The patch of target that this binder covers is a loop with helices around it. The loop offers exposed backbone and a few nonpolar side chains, and the helices bring a mostly positive set of charges. The target is methylmalonyl-CoA epimerase from candidate division TA06 bacterium, an enzyme that interconverts the two epimers of methylmalonyl-CoA. The binder is a nanobody. Nothing here has been measured: the structures are computed, and each verdict on binding reflects how a structure prediction model rates that variant's interface.

Target sequence: MIREMDHIGIAVENIEKAIETYTRLFGVTVDHREELSERSLEVAFLKVGDVMLELICPTSEESIVHKFLENKGEGLHHLCFKTDNVEETVQELKNQSFRLAQMPAKGAHGRIVAFLHPRDCHGVLIELAQEA

Starting binder sequence: QVKLEESGGGSVQTGGSLRLTCAASGRTSRIGAMGWFRQAPGKEREFVSGILIADGFTGYADSVKGRFTISRDNAKNTVDLQMNSLKPEDTAIYYCAAADFPGISDEPDLYDYWGQGTQVTVSS

This is the structural model for those sequences.
Amino acid sequence: MIREMDHIGIAVENIEKAIETYTRLFGVTVDHREELSERSLEVAFLKVGDVMLELICPTSEESIVHKFLENKGEGLHHLCFKTDNVEETVQELKNQSFRLAQMPAKGAHGRIVAFLHPRDCHGVLIELAQEA
Amino acid sequence: QVKLEESGGGSVQTGGSLRLTCAASGRTSRIGAMGWFRQAPGKEREFVSGILIADGFTGYADSVKGRFTISRDNAKNTVDLQMNSLKPEDTAIYYCAAADFPGISDEPDLYDYWGQGTQVTVSS
């Protein structure tokens, strides 16, 4: 089942500028950076207390995050919660009438992720993540 | 408006191949994902395969993995489904579907646009 938050995703147009802003705001450093070349994305993780912020930035117009930025601008993109088994969790949520916007697939850090559709979550994009 | 038109359906024998094409027209820049569903007589419409338009990420139903391949041509606004090693169980009306949201879902009601369907018949 879903037990705890993994991170908050924030869509940004310039990852270096966003890193500078948030590291200065919170007095933290970058915990981890990763390029997801197959998805045309760059991500940066900042740990603020017990909460992880994930800055997500497209590296080309072929990124789905590029489309988000065009339509909605910079800002909160998704909330991610941990699960022990994403496929079992997804099946239980489907039994409760939650619909998947994205079926289980590989995400960052080699994890398996799925997304619930924001129409079922009051406009919030919910990600479920299982450790690899 | 987005309009989807399927082509390439027909009849083949078990073990054969078919290639379906879906052409999108109209306000195609809003499309985030395209894919294929199928419906056999007396059954609900079921997910077959999907592809994200921006980066080409693909997804498949377990029943077709390794046999079907989805691809897209953004210049032509088309998505193709190459169906190999066809079985009688693949007999169905195949529908092209598209969604503004860039995610590959197996839920039909999350897709915003639908084609009219094309019949695929696989005989023993």

Residues are numbered sequentially along each chain, not by an antibody scheme.

In the starting model, the binder's CDR3 does most of the work along the target loop from Arg99 to Met103. Binder Ile104 pairs backbone to backbone with the target's Ala101 and Met103, and its backbone also hydrogen-bonds to Gln102. The Ser105 side chain hydrogen-bonds to the backbone of Leu100. Around these, binder acids face target bases: Asp106 with Lys94, Asp109 with Arg99 and Asp112 with Arg119. In CDR2, Asp55 forms a salt bridge with Arg39 and a backbone pair with Glu62. Binder Phe47, Phe57 and Phe101 supply nonpolar contact. Each step below changes the best design so far.

## Step 1: S105G

This mutation takes the side chain off Ser105, in the middle of CDR3. If S105G is engineered into this binder, the target is expected to find it a looser partner than the best design so far. Ser105 had used its hydroxyl to hydrogen-bond to the backbone of the target's Leu100. Glycine has no side chain to do this, which probably contributes to the loss, and the model no longer places the residue with confidence. The starting design is kept.

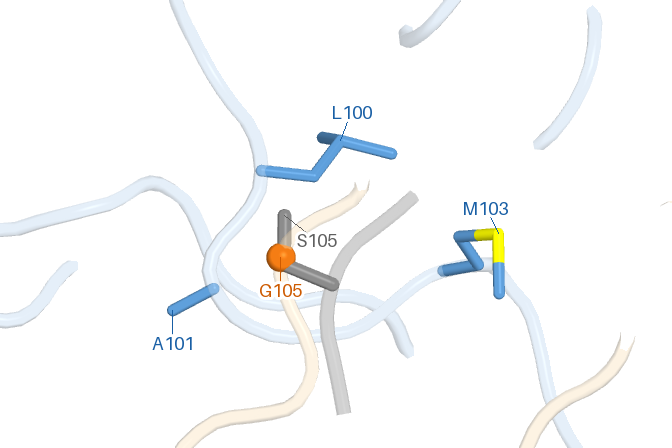
S105G in close-up, with the old side chain in gray, the new one in orange and the target's Leu100, Ala101 and Met103 in blue. In every panel, a dashed line is a polar contact in that particular model; a bond that most other predictions lack is treated as absent in the text.

## Step 2: D55N/L110Q

Two mutations arrive together, one in CDR2 and one in CDR3. According to the prediction, the D55N/L110Q variant binds the target far worse than the best design so far. Asp55 had paired its charge with the target's Arg39, while Leu110 lay against Arg99 and His117. Asparagine is neutral, so the salt bridge cannot survive, a likely part of the problem. The share owed to glutamine is unknown, since neither new residue has a trustworthy placement. Both mutations are dropped.

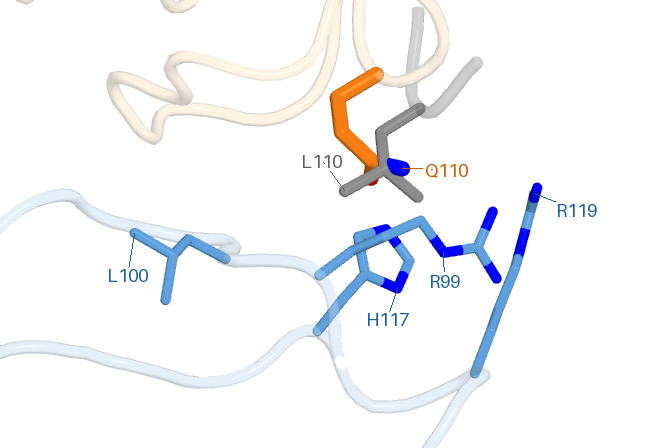
L110Q in close-up, with the target's Arg99, Leu100, His117 and Arg119.

## Step 3: L52I/G59N

Both mutations fall in CDR2. In terms of binding the target, L52I/G59N presumably makes the binder superior to the best design so far. Residue 52 makes only slight contact before and after: leucine grazes the target's Arg39 and Ile64, and isoleucine reaches Gln102 as well. Position 59 changes more. Glycine had no steady contact, whereas Asn59 hydrogen-bonds to Gln102 and rests against Met103. A polar side chain that meets a polar neighbor may well help, though the pair was not separated. Both mutations are carried forward.

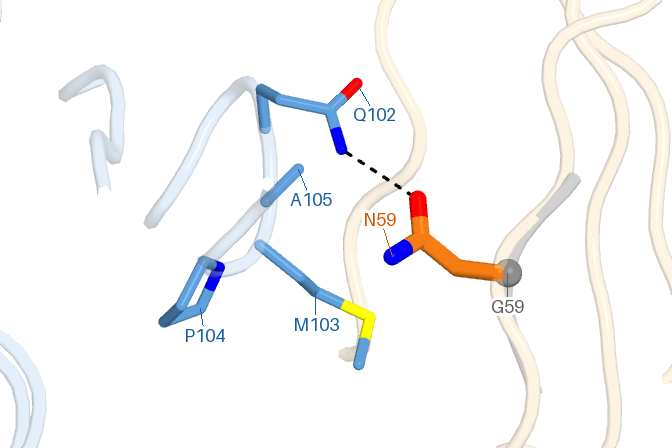
G59N in close-up, with the target's Gln102, Met103, Pro104 and Ala105.

## Step 4: I104T

Here the CDR3 residue that pairs with the target loop goes from isoleucine to threonine. Annotation for the binder: I104T is predicted to make it bind the target worse. The backbone pairing with Ala101 remains, but the links to Met103 and Gln102 disappear, as does Asn59's hydrogen bond to Gln102. New contacts from binder Phe57 to Gln102 and from Phe101 to His117 do not make up for this. Threonine is close to isoleucine in size but more polar, which may suit this spot less well. Ile104 stays.

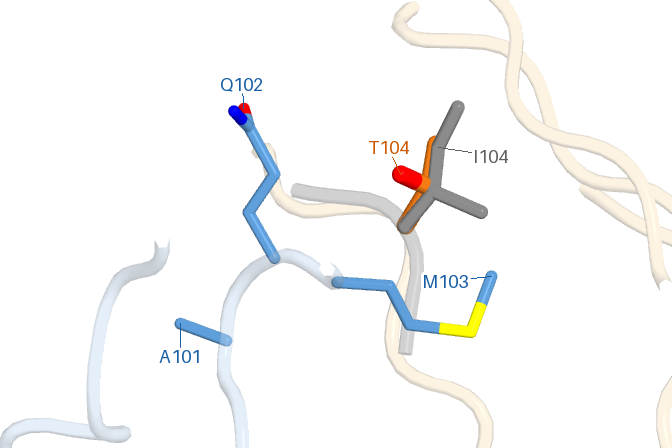
I104T in close-up, with the target's Ala101, Gln102 and Met103.

## Step 5: L110S

Late in CDR3, a nonpolar leucine becomes a small, polar serine. Binding to the target is what is examined for the L110S variant, and the predicted result is a large gain over the best design so far. Leu110 had rested against the target's Arg99 and His117. Ser110 gives that up and hydrogen-bonds through its side chain to the backbone of Leu100. Nearby, Ser105 now touches Leu100, while Glu107 lies along Lys94 and hydrogen-bonds to Leu100's backbone. A small polar group probably suits this exposed backbone better than a greasy one. As the only change, L110S earns the credit and is carried forward.

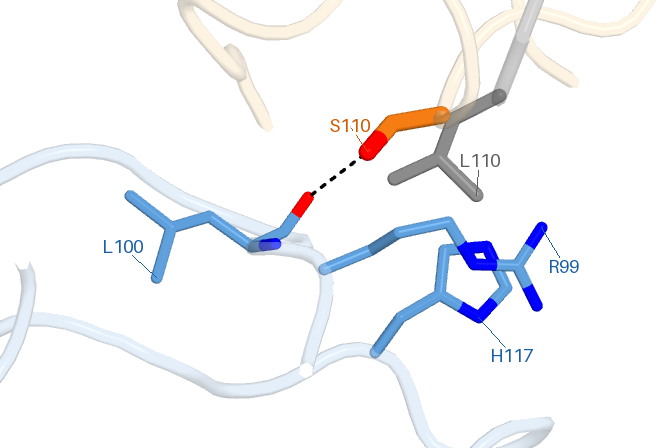
L110S in close-up, with the target's Arg99, Leu100 and His117.

## Step 6: I52V/D55P

This step returns to CDR2 with two mutations. If I52V/D55P is engineered into this binder, the target is expected to find it a much looser partner. Valine keeps only a light touch on the target's Ile64. Proline rests on Glu62 but loses both the salt bridge to Arg39 and the backbone pair with Glu62. Binder Arg72 gains a salt bridge with Glu62, yet Asn59 loses its hydrogen bond to Gln102. Removing the negative charge that faces Arg39 is a plausible cause, though valine's part cannot be separated. Ile52 and Asp55 stay.

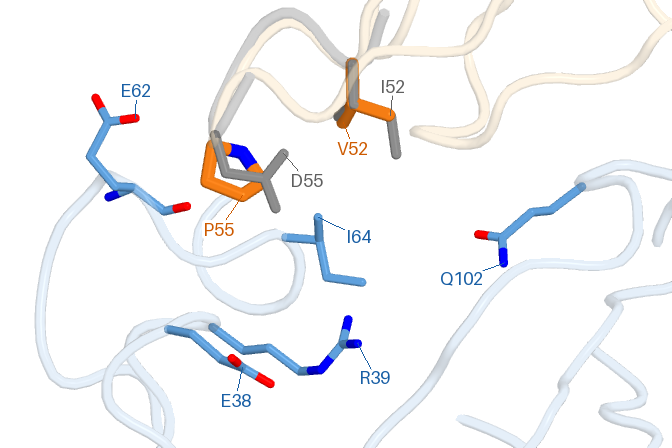
D55P/I52V in close-up, with the target's Glu38, Arg39, Glu62, Ile64 and Gln102.

## Step 7: A54F

A small CDR2 alanine is replaced by a large aromatic residue. According to the prediction, the A54F variant binds the target worse than the best design so far. Ala54 had only light contact with the target's Glu62, Ser63 and Ile64. Phe54 makes fuller contact, with Ile64 and Lys67, so the contacts do not explain the result. One possibility is that the ring is simply too bulky for this spot. More contact is not always better binding, even in a prediction. Ala54 stays.

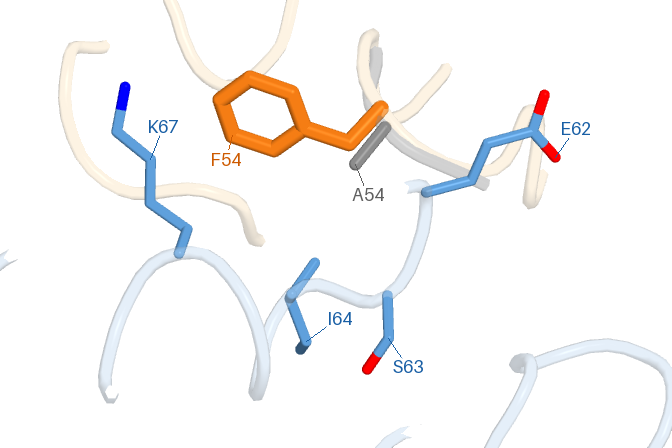
A54F in close-up, with the target's Glu62, Ser63, Ile64 and Lys67.

## Step 8: I104Y

Position 104 is tried again, this time with a large aromatic side chain. In terms of binding the target, I104Y presumably makes the binder far inferior to the best design so far. Ile104 holds backbone links to the target's Ala101, Gln102 and Met103. With tyrosine there, the model cannot settle the residue in a position it trusts. Tyrosine is much larger than isoleucine, and that extra bulk may disturb the close approach of the two backbones. Ile104 stays.

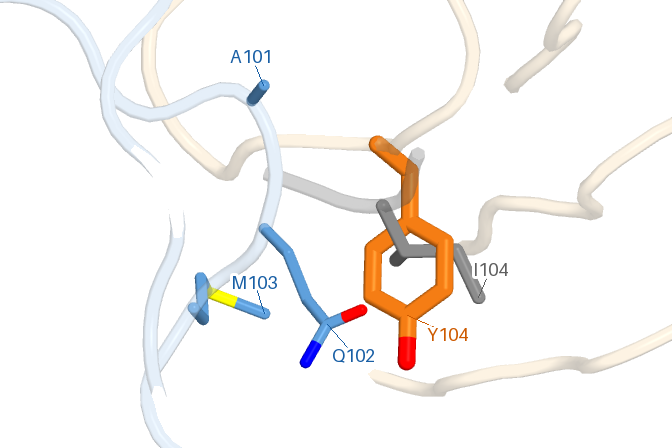
I104Y in close-up, with the target's Ala101, Gln102 and Met103.

## Step 9: F101I/I104V

Two CDR3 residues each become a smaller nonpolar one. Annotation for the binder: F101I/I104V is predicted to make it bind the target better. Val104 keeps every backbone link that Ile104 had, to Ala101, Met103 and Gln102. Phe101 had leaned on the target's Ala101, Pro118 and Leu125; Ile101 sits on His117 and Pro118 instead. Smaller nonpolar side chains seem to be tolerated at both places, but the step does not show which mutation brings the gain. Both are carried forward.

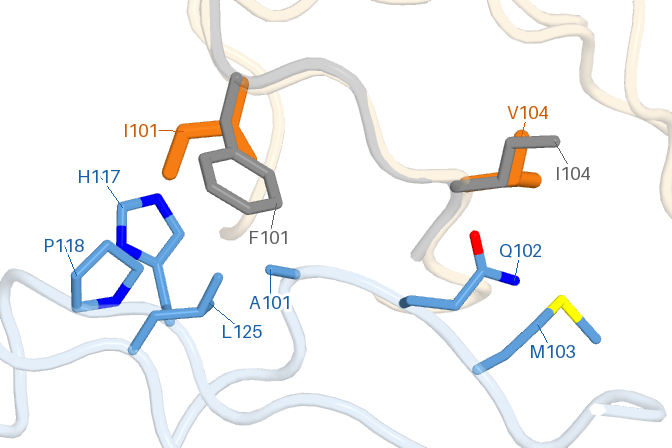
I104V/F101I in close-up, with the target's Ala101, Gln102, Met103, His117, Pro118 and Leu125.

## Step 10: D55L/D112F

Two aspartates, one in CDR2 and one in CDR3, give way to nonpolar residues. Binding to the target is what is examined for the D55L/D112F variant, and the predicted result is a large loss relative to the best design so far. Asp55 had been paired with the target's Arg39 and Asp112 with Arg119. Neither leucine nor phenylalanine carries a charge to answer an arginine, which probably accounts for much of the damage. How it divides between the two sites is unknown. Both aspartates stay.

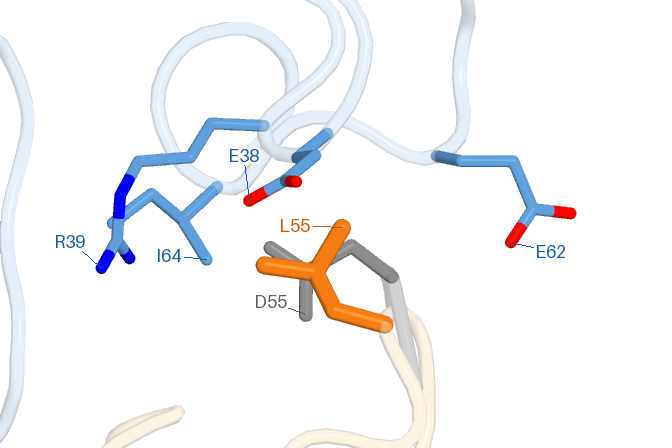
D55L in close-up, with the target's Glu38, Arg39, Glu62 and Ile64.

## Step 11: D100T/V104M

Both mutations are in CDR3. If D100T/V104M is engineered into this binder, the target is expected to find it a much looser partner. The contacts give little reason for this. Residue 100 has no steady contact with the target as aspartate or as threonine. Met104 keeps the same backbone links as Val104, to Ala101, Met103 and Gln102, and Asp55 even regains its backbone pair with Glu62. The cause stays open, and neither mutation can be singled out. Asp100 and Val104 stay.

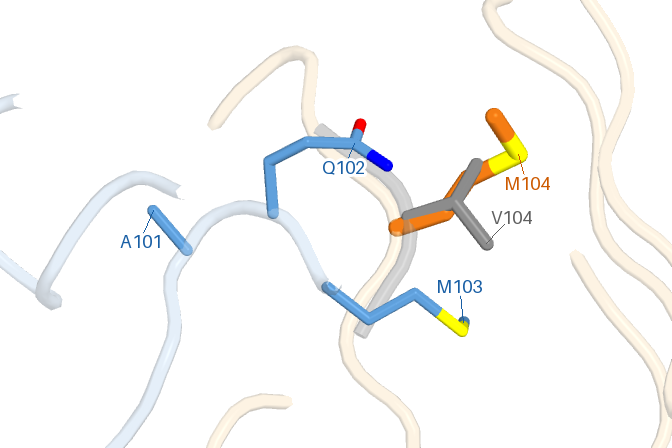
V104M in close-up, with the target's Ala101, Gln102 and Met103.

## Step 12: D55S/D106R

Asp55 changes again, now together with Asp106 in CDR3. According to the prediction, the D55S/D106R variant binds the target far worse than the best design so far. Asp106 had formed a salt bridge with the target's Lys94 and rested against Met103. Arginine would set positive charge against positive charge there, while serine leaves Arg39 without its partner. Lost and reversed charges are a reasonable explanation, but the two effects are not separated. Both aspartates stay.

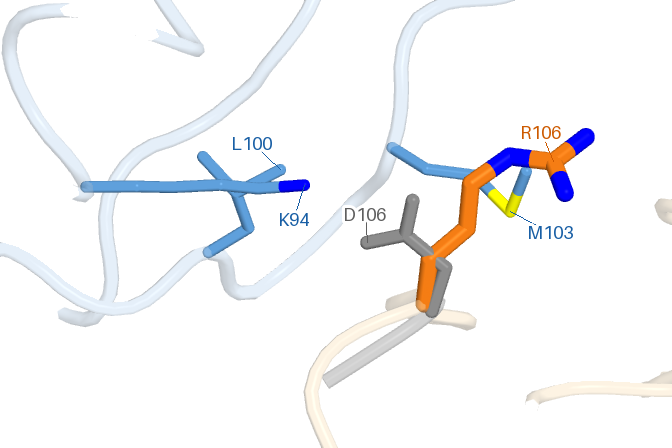
D106R in close-up, the variant laid onto the earlier design's pose, with the target's Lys94, Leu100 and Met103.

## Step 13: A54G/G103E

This step trims Ala54 in CDR2 and gives Gly103 in CDR3 a long, charged side chain. In terms of binding the target, A54G/G103E presumably makes the binder far inferior to the best design so far. The old residues had only light contacts, Ala54 with the target's Glu62, Ser63 and Ile64, and Gly103 with Ala101 and Gln102. Neither replacement is placed with confidence, so the contacts cannot say why the loss is so large, or which mutation matters more. Ala54 and Gly103 stay.

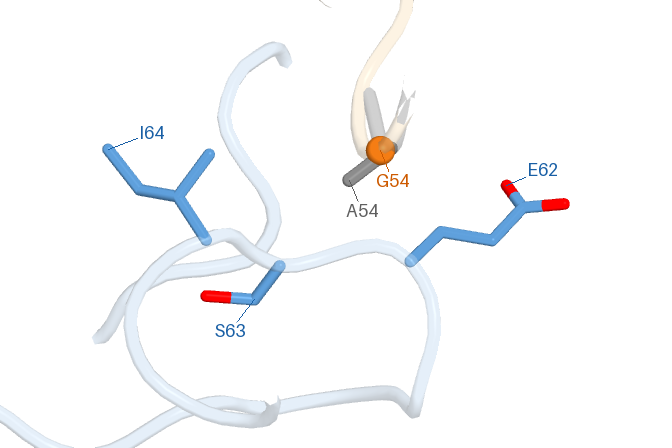
A54G in close-up, the variant laid onto the earlier design's pose, with the target's Glu62, Ser63 and Ile64.

## Step 14: I52L/N59T

Both CDR2 positions from the third step change again. Annotation for the binder: I52L/N59T is predicted to make it bind the target far worse. Leu52 still grazes Arg39 and Ile64 but no longer reaches Gln102. Thr59 still rests on Met103 but lacks the hydrogen bond that Asn59 made to Gln102. Threonine's shorter side chain may be part of the reason, yet these modest changes hardly account for so large a drop. Ile52 and Asn59 stay.

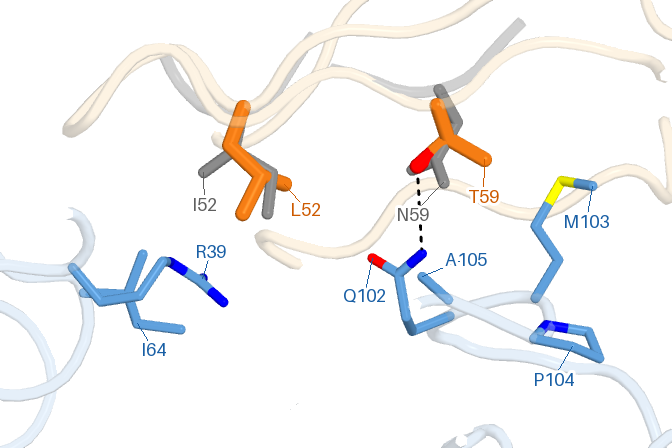
N59T/I52L in close-up, with the target's Arg39, Ile64, Gln102, Met103, Pro104 and Ala105.

## Step 15: V104Q/E107V

In CDR3, a nonpolar residue becomes polar and an acidic one becomes nonpolar. Binding to the target is what is examined for the V104Q/E107V variant, and the predicted result is a large loss relative to the best design so far. Val104 had held the backbone links to the target loop. Glu107 had lain along Lys94 and hydrogen-bonded to the backbone of Leu100. Valine can offer neither a charge nor a side-chain hydrogen bond, a likely contribution, but glutamine's share is unknown. Val104 and Glu107 stay.

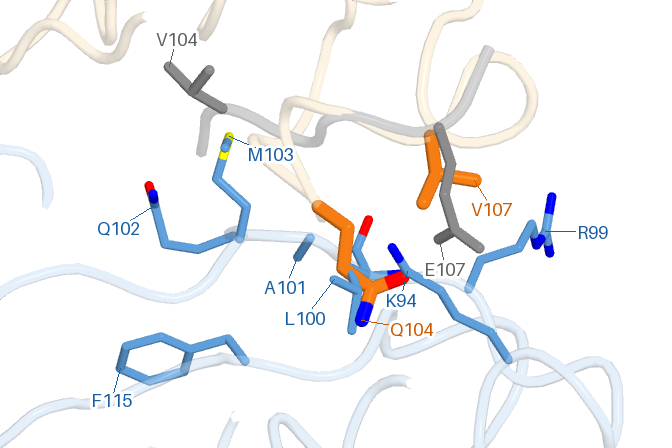
V104Q/E107V in close-up, the variant laid onto the earlier design's pose, with the target's Lys94, Arg99, Leu100, Ala101, Gln102, Met103 and Phe115.

## Step 16: N59M

Position 59 is now changed alone, from polar asparagine to a long nonpolar side chain. If N59M is engineered into this binder, the target is expected to find it an essentially unchanged partner. Met59 gives up the hydrogen bond to Gln102, keeps contact with Met103 and adds Ala105, while Ala54 now rests on Ile64. Nonpolar contact seems to make up for the lost hydrogen bond. With no gain to justify a change, Asn59 stays.

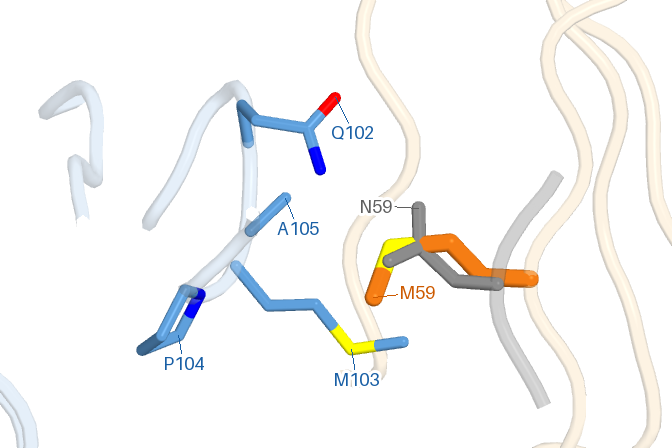
N59M in close-up, with the target's Gln102, Met103, Pro104 and Ala105.

## What this target wants from a binder

The best design overall is the one from step 9, which carries L52I/G59N/F101I/I104V/L110S and is predicted to bind far better than the start.

Final binder sequence: QVKLEESGGGSVQTGGSLRLTCAASGRTSRIGAMGWFRQAPGKEREFVSGIIIADGFTNYADSVKGRFTISRDNAKNTVDLQMNSLKPEDTAIYYCAAADIPGVSDEPDSYDYWGQGTQVTVSS

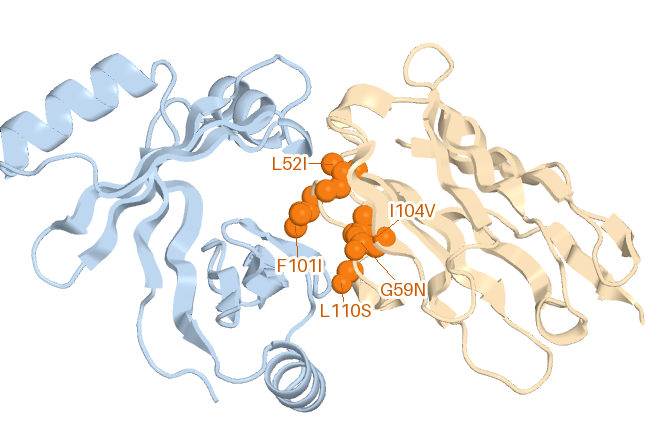
The whole final complex, with the target in pale blue, the binder in pale orange and the side chains that differ from the start as orange spheres.

The predictions favor a CDR3 that lies along the target's loop from Leu100 to Met103. At binder position 104 they favor a compact, branched, nonpolar residue, valine or isoleucine. Threonine and tyrosine each lose ground alone, and methionine and glutamine do so in company. Small hydroxyl side chains suit positions 105 and 110, where serine reaches the backbone of Leu100.

Negative charge appears to matter opposite the target's bases. Every replacement of Asp55, which faces Arg39, comes with a large predicted loss, though always beside a second mutation. Asp106 facing Lys94, Glu107 near Lys94 and Asp112 facing Arg119 look worth keeping for the same reason, with the same doubt.

Position 59 accepts either asparagine, which bonds to Gln102, or methionine, which leans on Met103 and Ala105. Position 54 is better left as alanine than filled with phenylalanine. Isoleucine works at 52 and 101, but only paired mutations support it. What to avoid, then, is bulk at 54 and 104, and lost or reversed charge opposite the arginines and Lys94.